Designing a minibinder against a peptidase C39-like domain-containing protein

A phenylalanine on a loop, with an arginine on either side, was the most distinctive residue of the site. The target was a peptidase C39-like domain-containing protein from Nocardioides, or possibly one domain of it, and the binder was a helical miniprotein of 66 residues.

Target sequence: MSLSETGRLVLGRQLQQPDQRSCGAAVAVMAEALRNDGYARRLLAGGDEEFDREVFAMHRRLTGPVDATGSLQAPWLRIVGTPPWALARQLARRSDGRRVVPARFRPGSAWAAMTASLARGELVPAYVGNRRLPRHVVLAVEQLEDAVRMYEPGSGRLVRATREEWTEGRLLLGGWREPWFVVSARR

Starting binder: QITRDIQYAVVYVILMGGYESRERQIETLRESGFSDEEIELIFKNGEKYKDLSPEELFDKLEELEN

Predicted starting complex, target first:
């Protein structure tokens, strides 16, 4: 999927997540805006207030029902705010349309999955963090030469991440160095 | 002893347990280059430590790394 004119305008607005736990929801809202011109126009017209409203509504959708998924979802909610399977389901109409690909033990494989998805026009959420925990979510929106352009919702800015930075754990995505997961197209 | 790659794979199967099928997890591990013997070891350790909290899990795996 190539970015639409309206999608590029939304990315240029530097829309920031409204709080520390909404990065996953902000990524989901941005992903919808980049796939749906009508939604993008609504965000442009409503500005930061409309974006914040949509992010809070999205966060509620992504995190309920917590008790039905067992104890593991609750720790994820405290760690990063949005579990990766919730984003996978939101970005796909069926669960088999998206998968969570680990990056910690084979970062090159996760990079390849992410760039393959971008080549097919699929936006890719990426989880990043420190050595021990995933702490933040960004959205891969565009493949460059040996880099990927990421929407980083903490700042609202587009940030370039190189393949070398990814594979060596030297990212600077909202201050986080280590890749943890990507939510890629299934095939 | 457990290599660092296997430790992270154990974390992966525990964190994704209950949200992805075992078959899907095996497919992911094979695509990442783990052998069938490594995958067996990964799931064996995943079952062994599945009840630890995330913090306890990371502490335990660091103890197992030499």
């Amino acid at each position: 999927m190539s970015l639409s004119e309206t999608g590029r305008l939304v990315l240029g607005r530097q829309l920031q997540q409204p709080d520390q736990r909404s990065c996953g929801a902000a990524v989901a809202v941005m992903a919808e805006a980049l796939r749906n011109d009508g939604y993008a126009r609504r965000l442009l017209a409503g500005g930061d207030e409309e974006f914040d409203r949509e992010v809070f509504a999205m966060h509620r959708r992504l995190t309920g029902p917590v008790d039905a998924t067992g104890s593991l979802q609750a720790p994820w909610l405290r760690i990063v705010g949005t579990p990766p399977w919730a984003l996978a389901r939101q970005l796909a109409r069926r669960s088999d349309g998206r998968r969570v690909v680990p990056a910690r033990f084979r970062p090159g494989s996760a990079w390849a999955a992410m760039t393959a998805s971008l080549a097919r026009g699929e936006l890719v959420p990426a989880y990043v963090g420190n050595r021990r925990l995933p702490r933040h979510v960004v959205l891969a929106v565009e493949q460059l030469e040996d880099a990927v352009r990421m929407y980083e919702p903490g700042s609202g800015r587009l940030v370039r991440a190189t393949r070398e930075e990814w594979t060596e754990g030297r990212l600077l995505l909202g201050g986080w160095r280590e890749p943890w997961f990507v939510v890629s197209a299934r095939r | 002893q457990i290599t660092r790659d296997i430790q992270y794979a154990v974390v992966y199967v525990i964190l994704m347990g209950g949200y992805e099928s075992r078959e899907r997890q095996i497919e992911t591990l094979r695509e990442s280059g783990f052998s069938d013997e490594e995958i067996e070891l990964i799931f064996k350790n995943g079952e062994k430590y599945k009840d630890l909290s995330p913090e306890e899990l990371f502490d335990k795996l660091e103890e197992l790394e030499n």

That phenylalanine was target F105, between R104 and R106. The site also offered nonpolar residues, including W76, P134, W180 and F181, and another arginine pair, R131 and R132. Every gain or loss below was a prediction drawn from a computed structure, and nothing was measured. The starting binder could not be placed on the target with confidence.

1. S32E, in binder helix 2, made no appreciable predicted difference. Neither the serine nor the glutamate version settled into a reliable binding mode, so there were no contacts to compare and little to learn about the position. The starting sequence remained the best design so far.

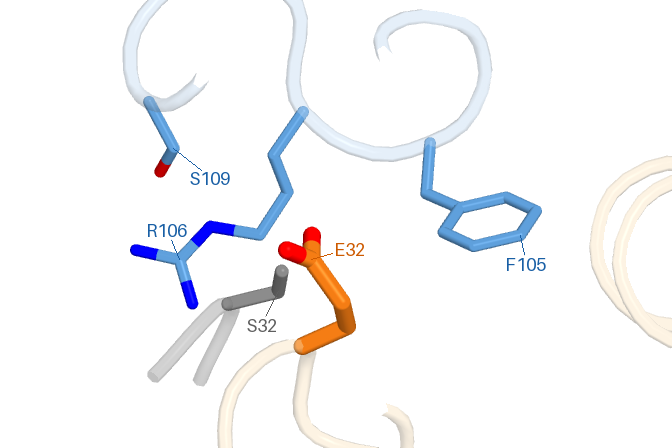
Binder S32E near target F105, R106 and S109, with the old side chain gray, the new one orange and target residues blue. Dashes in these pictures mark polar contacts in a single prediction; the text follows the consensus of the predictions, so the two can differ.

2. V11Q, in binder helix 1, brought a predicted gain. The binder now took up a credible position, although Q11 only grazed target R132 and W180. An amide may have suited the neighborhood of an arginine better than a nonpolar valine, but such light contact did not fully explain the result. V11Q was carried forward.

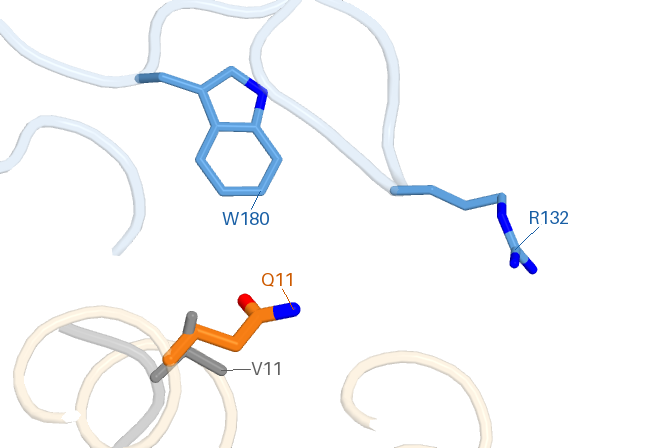
Binder V11Q with target R132 and W180.

3. With A9G, also in helix 1, the outcome was a predicted loss. The alanine methyl group had rested against target F105, whereas glycine hardly reached the ring. Lost packing was a likely cause, perhaps compounded by glycine's tendency to loosen helices. Alanine stayed.

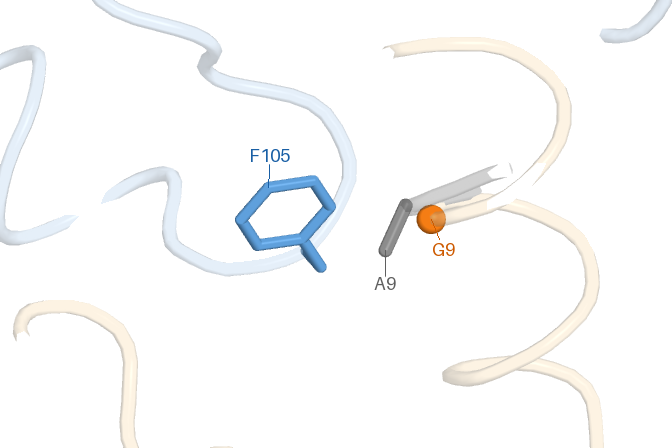
Binder A9G beside target F105.

4. Y12F, in helix 1, led to a predicted loss. Both rings lay against target P102 and F105, so the contacts offered no explanation. The substitution removed only the hydroxyl group, which suggested that tyrosine contributed something beyond its ring, and Y12 was retained.

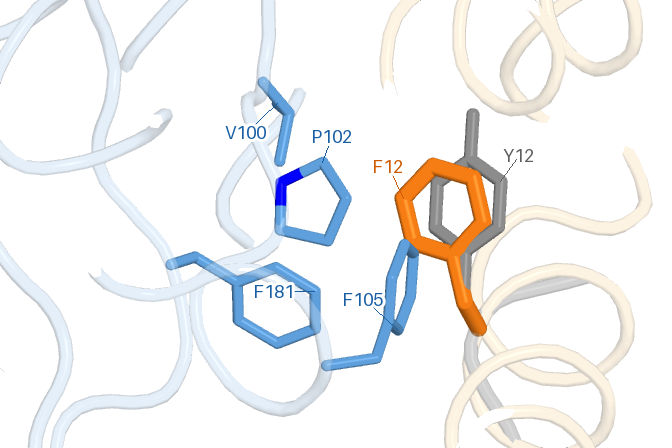
Binder Y12F with target V100, P102, F105 and F181.

5. Y8I, in helix 1, produced a large predicted loss. Tyrosine had hydrogen-bonded to target R104 and leaned against both R104 and F105; with isoleucine, the binder could no longer be reliably placed. A shorter, branched side chain probably could replace neither the flat aromatic face nor the polar interaction. The variant was dropped.

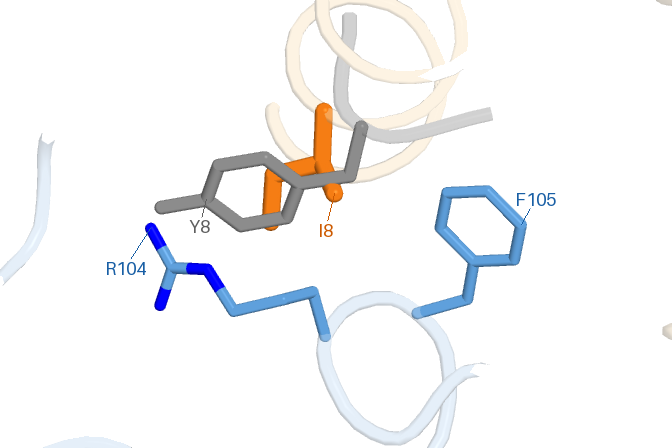
Binder Y8I with target R104 and F105.

6. S32W, in helix 2, gave a predicted loss. In the best design so far, serine nestled against target F105 and R106, with a backbone hydrogen bond to R106. The tryptophan variant had no dependable binding mode, possibly because an indole was too bulky for so close an approach to the loop. Serine was kept.

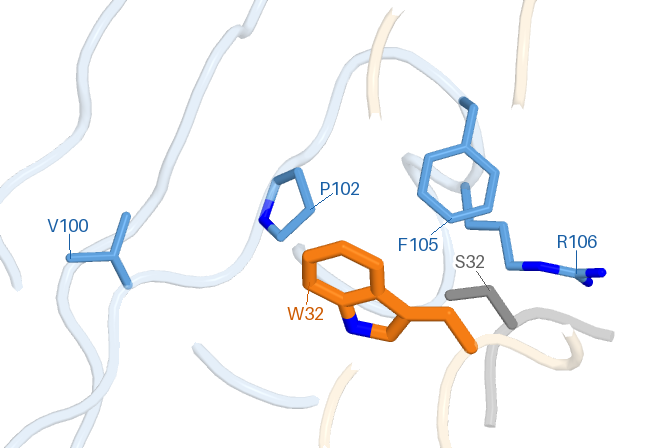
Binder S32W with target V100, P102, F105 and R106.

7. E65S, in the loop at the binder's C-terminal end, yielded a predicted gain. Neither residue made lasting contact with the target, but elsewhere binder L15 came to rest against target W180. The benefit therefore seemed indirect, perhaps arising from a small shift in how the binder sat. E65S joined V11Q in the best design so far.

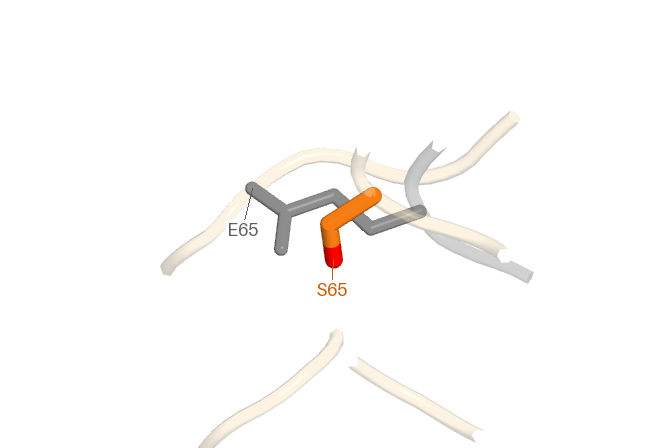
Binder E65S, with no target residue near enough to draw.

8. For S32Y, in helix 2, the result was a predicted loss. Tyrosine preserved the backbone hydrogen bond to target R106 but lay against V101 and S109 instead of F105. Binder L15 also parted from target W180, and binder M16 from target F181. Accommodating the ring may have pulled helix 1 away from its nonpolar partners, and the substitution was discarded.

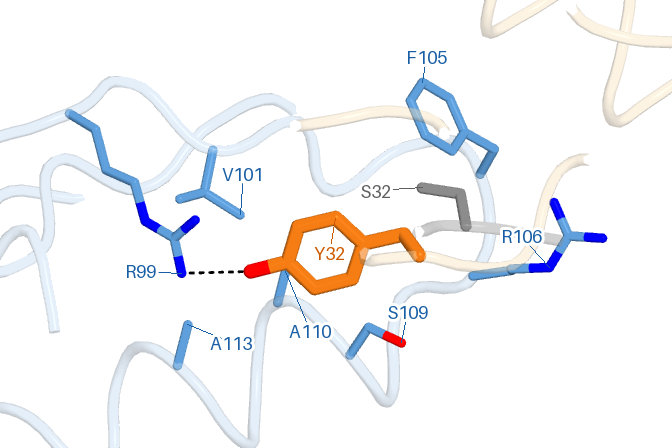
Binder S32Y with target residues including V101, F105, R106 and S109.

9. Y19F, in the loop after helix 1, left the prediction essentially level. Tyrosine had touched target W85, and phenylalanine kept that contact while also reaching L72 and Q73. The hydroxyl appeared dispensable here, and the wider contact brought no evident benefit. Y19 remained.

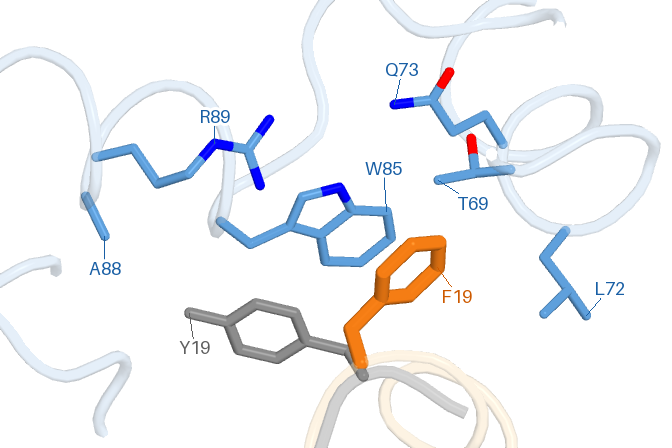
Binder Y19F with target residues including L72, Q73 and W85.

10. E55D, in helix 4, was predicted to be about neutral. Glutamate had formed a salt bridge with target R78 and packed against R132 and L133. The shorter aspartate paired with R132 instead and kept the backbone hydrogen bond to it. Elsewhere, binder Q11 gained a hydrogen bond to the backbone of target R131, while binder P54 left target P75. These exchanges may have cancelled out, and E55 stayed.

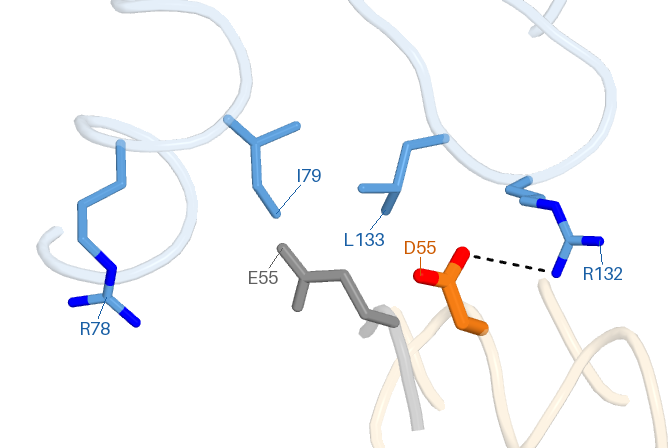
Binder E55D with target R78, I79, R132 and L133.

11. Q11V, which restored the original helix 1 residue, caused a large predicted loss. Glutamine had only brushed target R132 and W180, and valine made no persistent contact. Although binder F58 picked up target W180, binder L15 lost both that residue and its backbone hydrogen bond to target W76, and binder M16 lost target F181. Q11 seemed to matter through the seating of its neighbors, and it was retained.

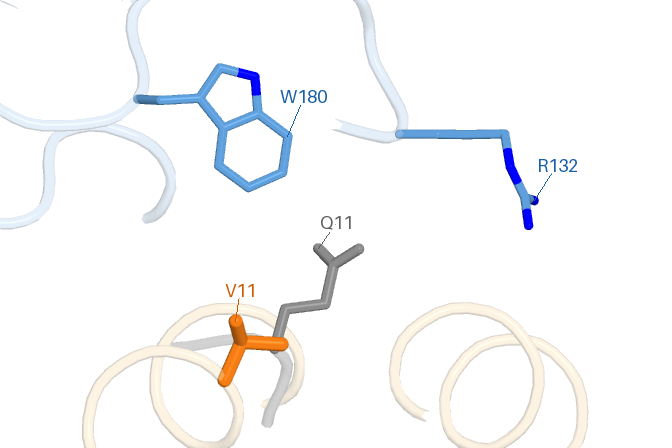
Binder Q11V with target R132 and W180.

12. E55M, in helix 4, came out as a predicted loss. Methionine still lay along target R132 but gave up the backbone hydrogen bond to it, the R78 salt bridge and the L133 contact. Binder F34 newly met target R106. Since aspartate had been tolerated, negative charge among these arginines probably helped in this background. The best design so far was unchanged.

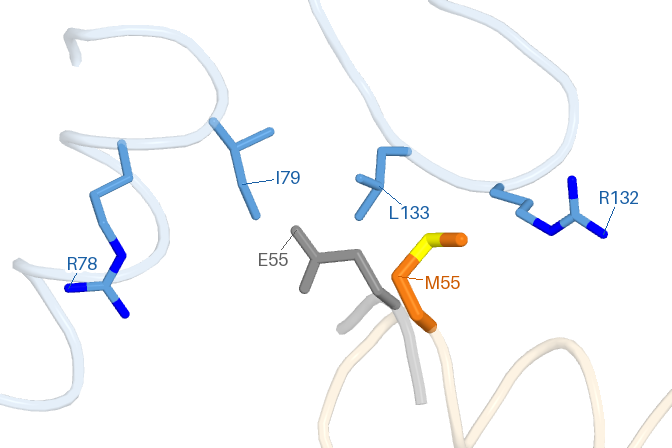
Binder E55M with target R78, I79, R132 and L133.

13. Y19W, in the loop after helix 1, showed no clear predicted gain or loss. Tryptophan rested on target W85, as tyrosine had. With phenylalanine also tolerated, the position appeared indifferent to which of these aromatic rings it held. Tyrosine was left in place.

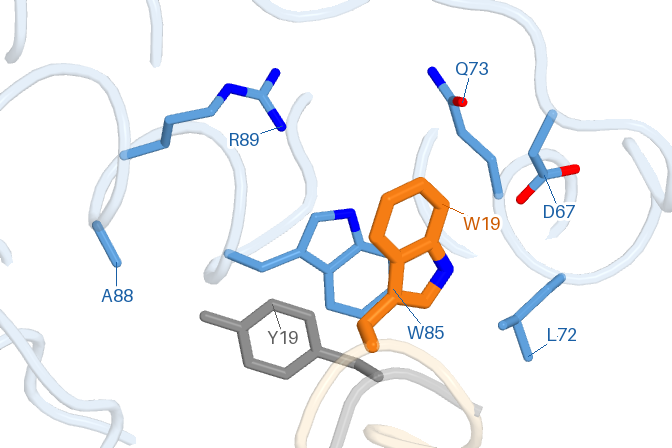
Binder Y19W with target residues including L72, Q73 and W85.

14. P54W, in helix 4, resulted in a predicted gain. Proline had reached only target P75, whereas tryptophan spread across P75, W76, I79, L133 and P134. Binder L15 also gained packing against target P134 and F181, while binder E55 lost its salt bridge with target R78 and its packing against R132. Covering the nonpolar patch apparently outweighed those costs. P54W was carried forward with V11Q and E65S.

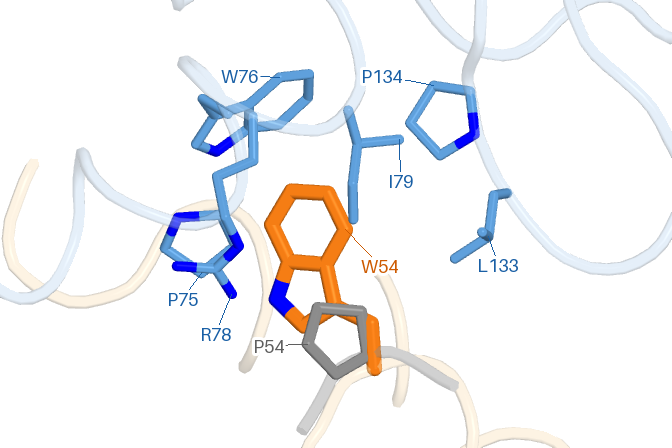
Binder P54W with target P75, W76, R78, I79, L133 and P134.

15. S32Y, now made in the binder carrying W54, gave a large predicted loss. Tyrosine kept serine's contacts with target F105 and R106, added packing against P102 and S109, and hydrogen-bonded to the P102 backbone. However, binder D5 came away from target F105, and binder W54 from target P134. As before, bulk here seemed to disturb the wider fit, despite richer local contacts. Serine stayed.

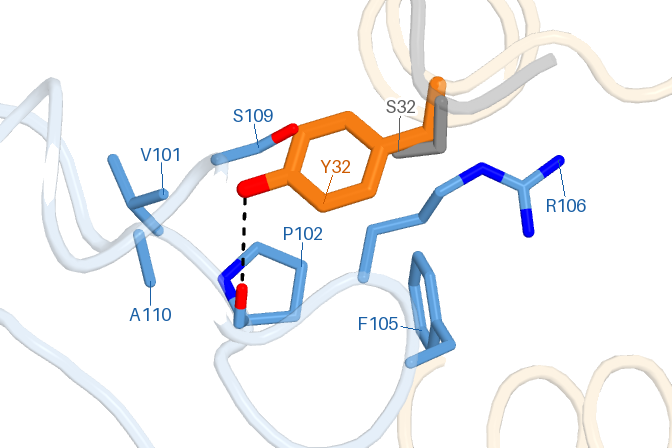
Binder S32Y with target residues including P102, F105, R106 and S109.

16. Repeating A9G in the binder carrying W54 brought a large predicted loss. Packing against target F105 again dwindled to a faint touch. This time binder L15 also lost its backbone hydrogen bond to target W76 and its contact with P134, and binder M16 separated from target F181. The methyl group may thus have helped hold much of helix 1 in place. A9 was kept.

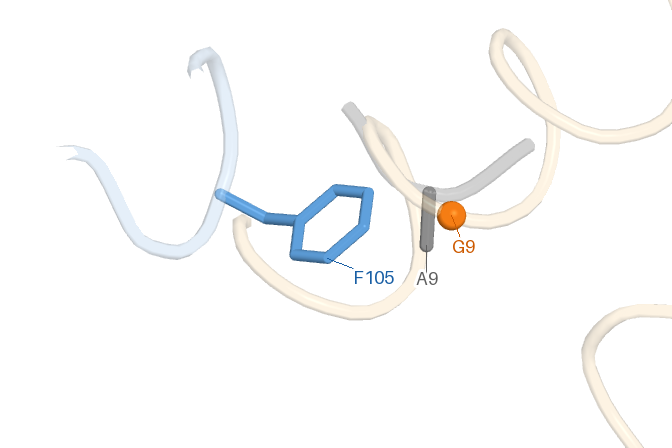
Binder A9G beside target F105.

17. Q25S, in helix 2, registered a predicted loss. Neither side chain engaged the target consistently, yet binder W54 slipped off target P134. An effect on the binder's own shape was possible, but the contacts did not establish one. The substitution was not adopted.

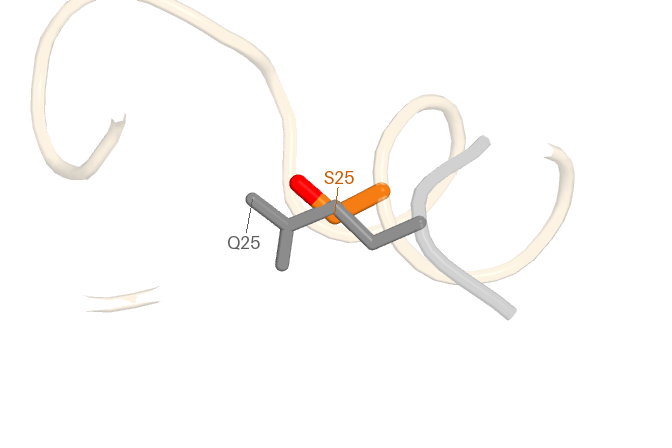
Binder Q25S, with no target residue near enough to draw.

The best design overall was variant 14, which combined V11Q, P54W and E65S. It showed a large predicted gain over the starting binder, and its interface was modelled with confidence.

Final binder: QITRDIQYAVQYVILMGGYESRERQIETLRESGFSDEEIELIFKNGEKYKDLSWEELFDKLEELSN

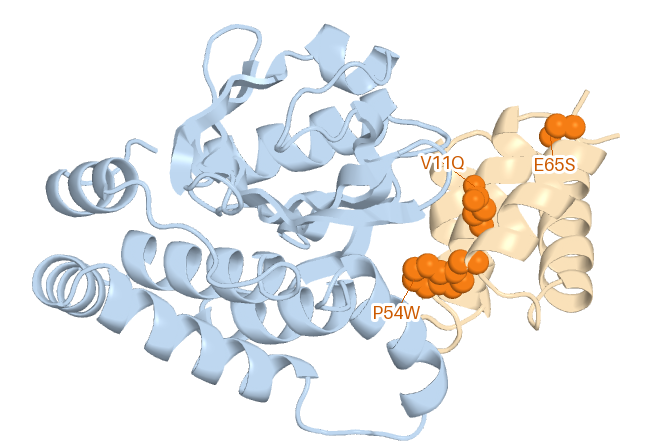
The whole final complex, with the target pale blue, the binder pale orange and the side chains changed by V11Q, P54W and E65S as orange spheres.

The predictions favored a binder that closely surrounded target F105. Binder Y8 and Y12 supplied tyrosine rings, A9 a methyl group and S32 a small side chain beside the loop, with D5, L29 and F34 completing the enclosure. They also favored nonpolar cover for the patch around target W76 and P134, provided by a large aromatic at binder position 54 together with L15, while binder M16 lay against target V100 and F181. Glutamine was preferred to valine at binder position 11, and serine to glutamate at 65, despite little or no direct contact. Binder position 19 accepted tyrosine, phenylalanine or tryptophan against target W85.

Acidic side chains met several target arginines in the final model: binder D5, E31, D59 and E62 paired with target R106, R99, R132 and R131, respectively. Binder R4 and R24 sat near the like charges of target R131 and R186, but none of these acidic or basic binder positions was varied. At binder position 55, an acid fared better than methionine, at least before W54 was introduced.

The changes to avoid, according to the predictions, were isoleucine at binder position 8, glycine at 9, valine at 11, phenylalanine at 12, serine at 25 and a bulky aromatic at 32. Added bulk was favored where it covered the nonpolar patch at position 54, while the close fit around target F105 was best left intact.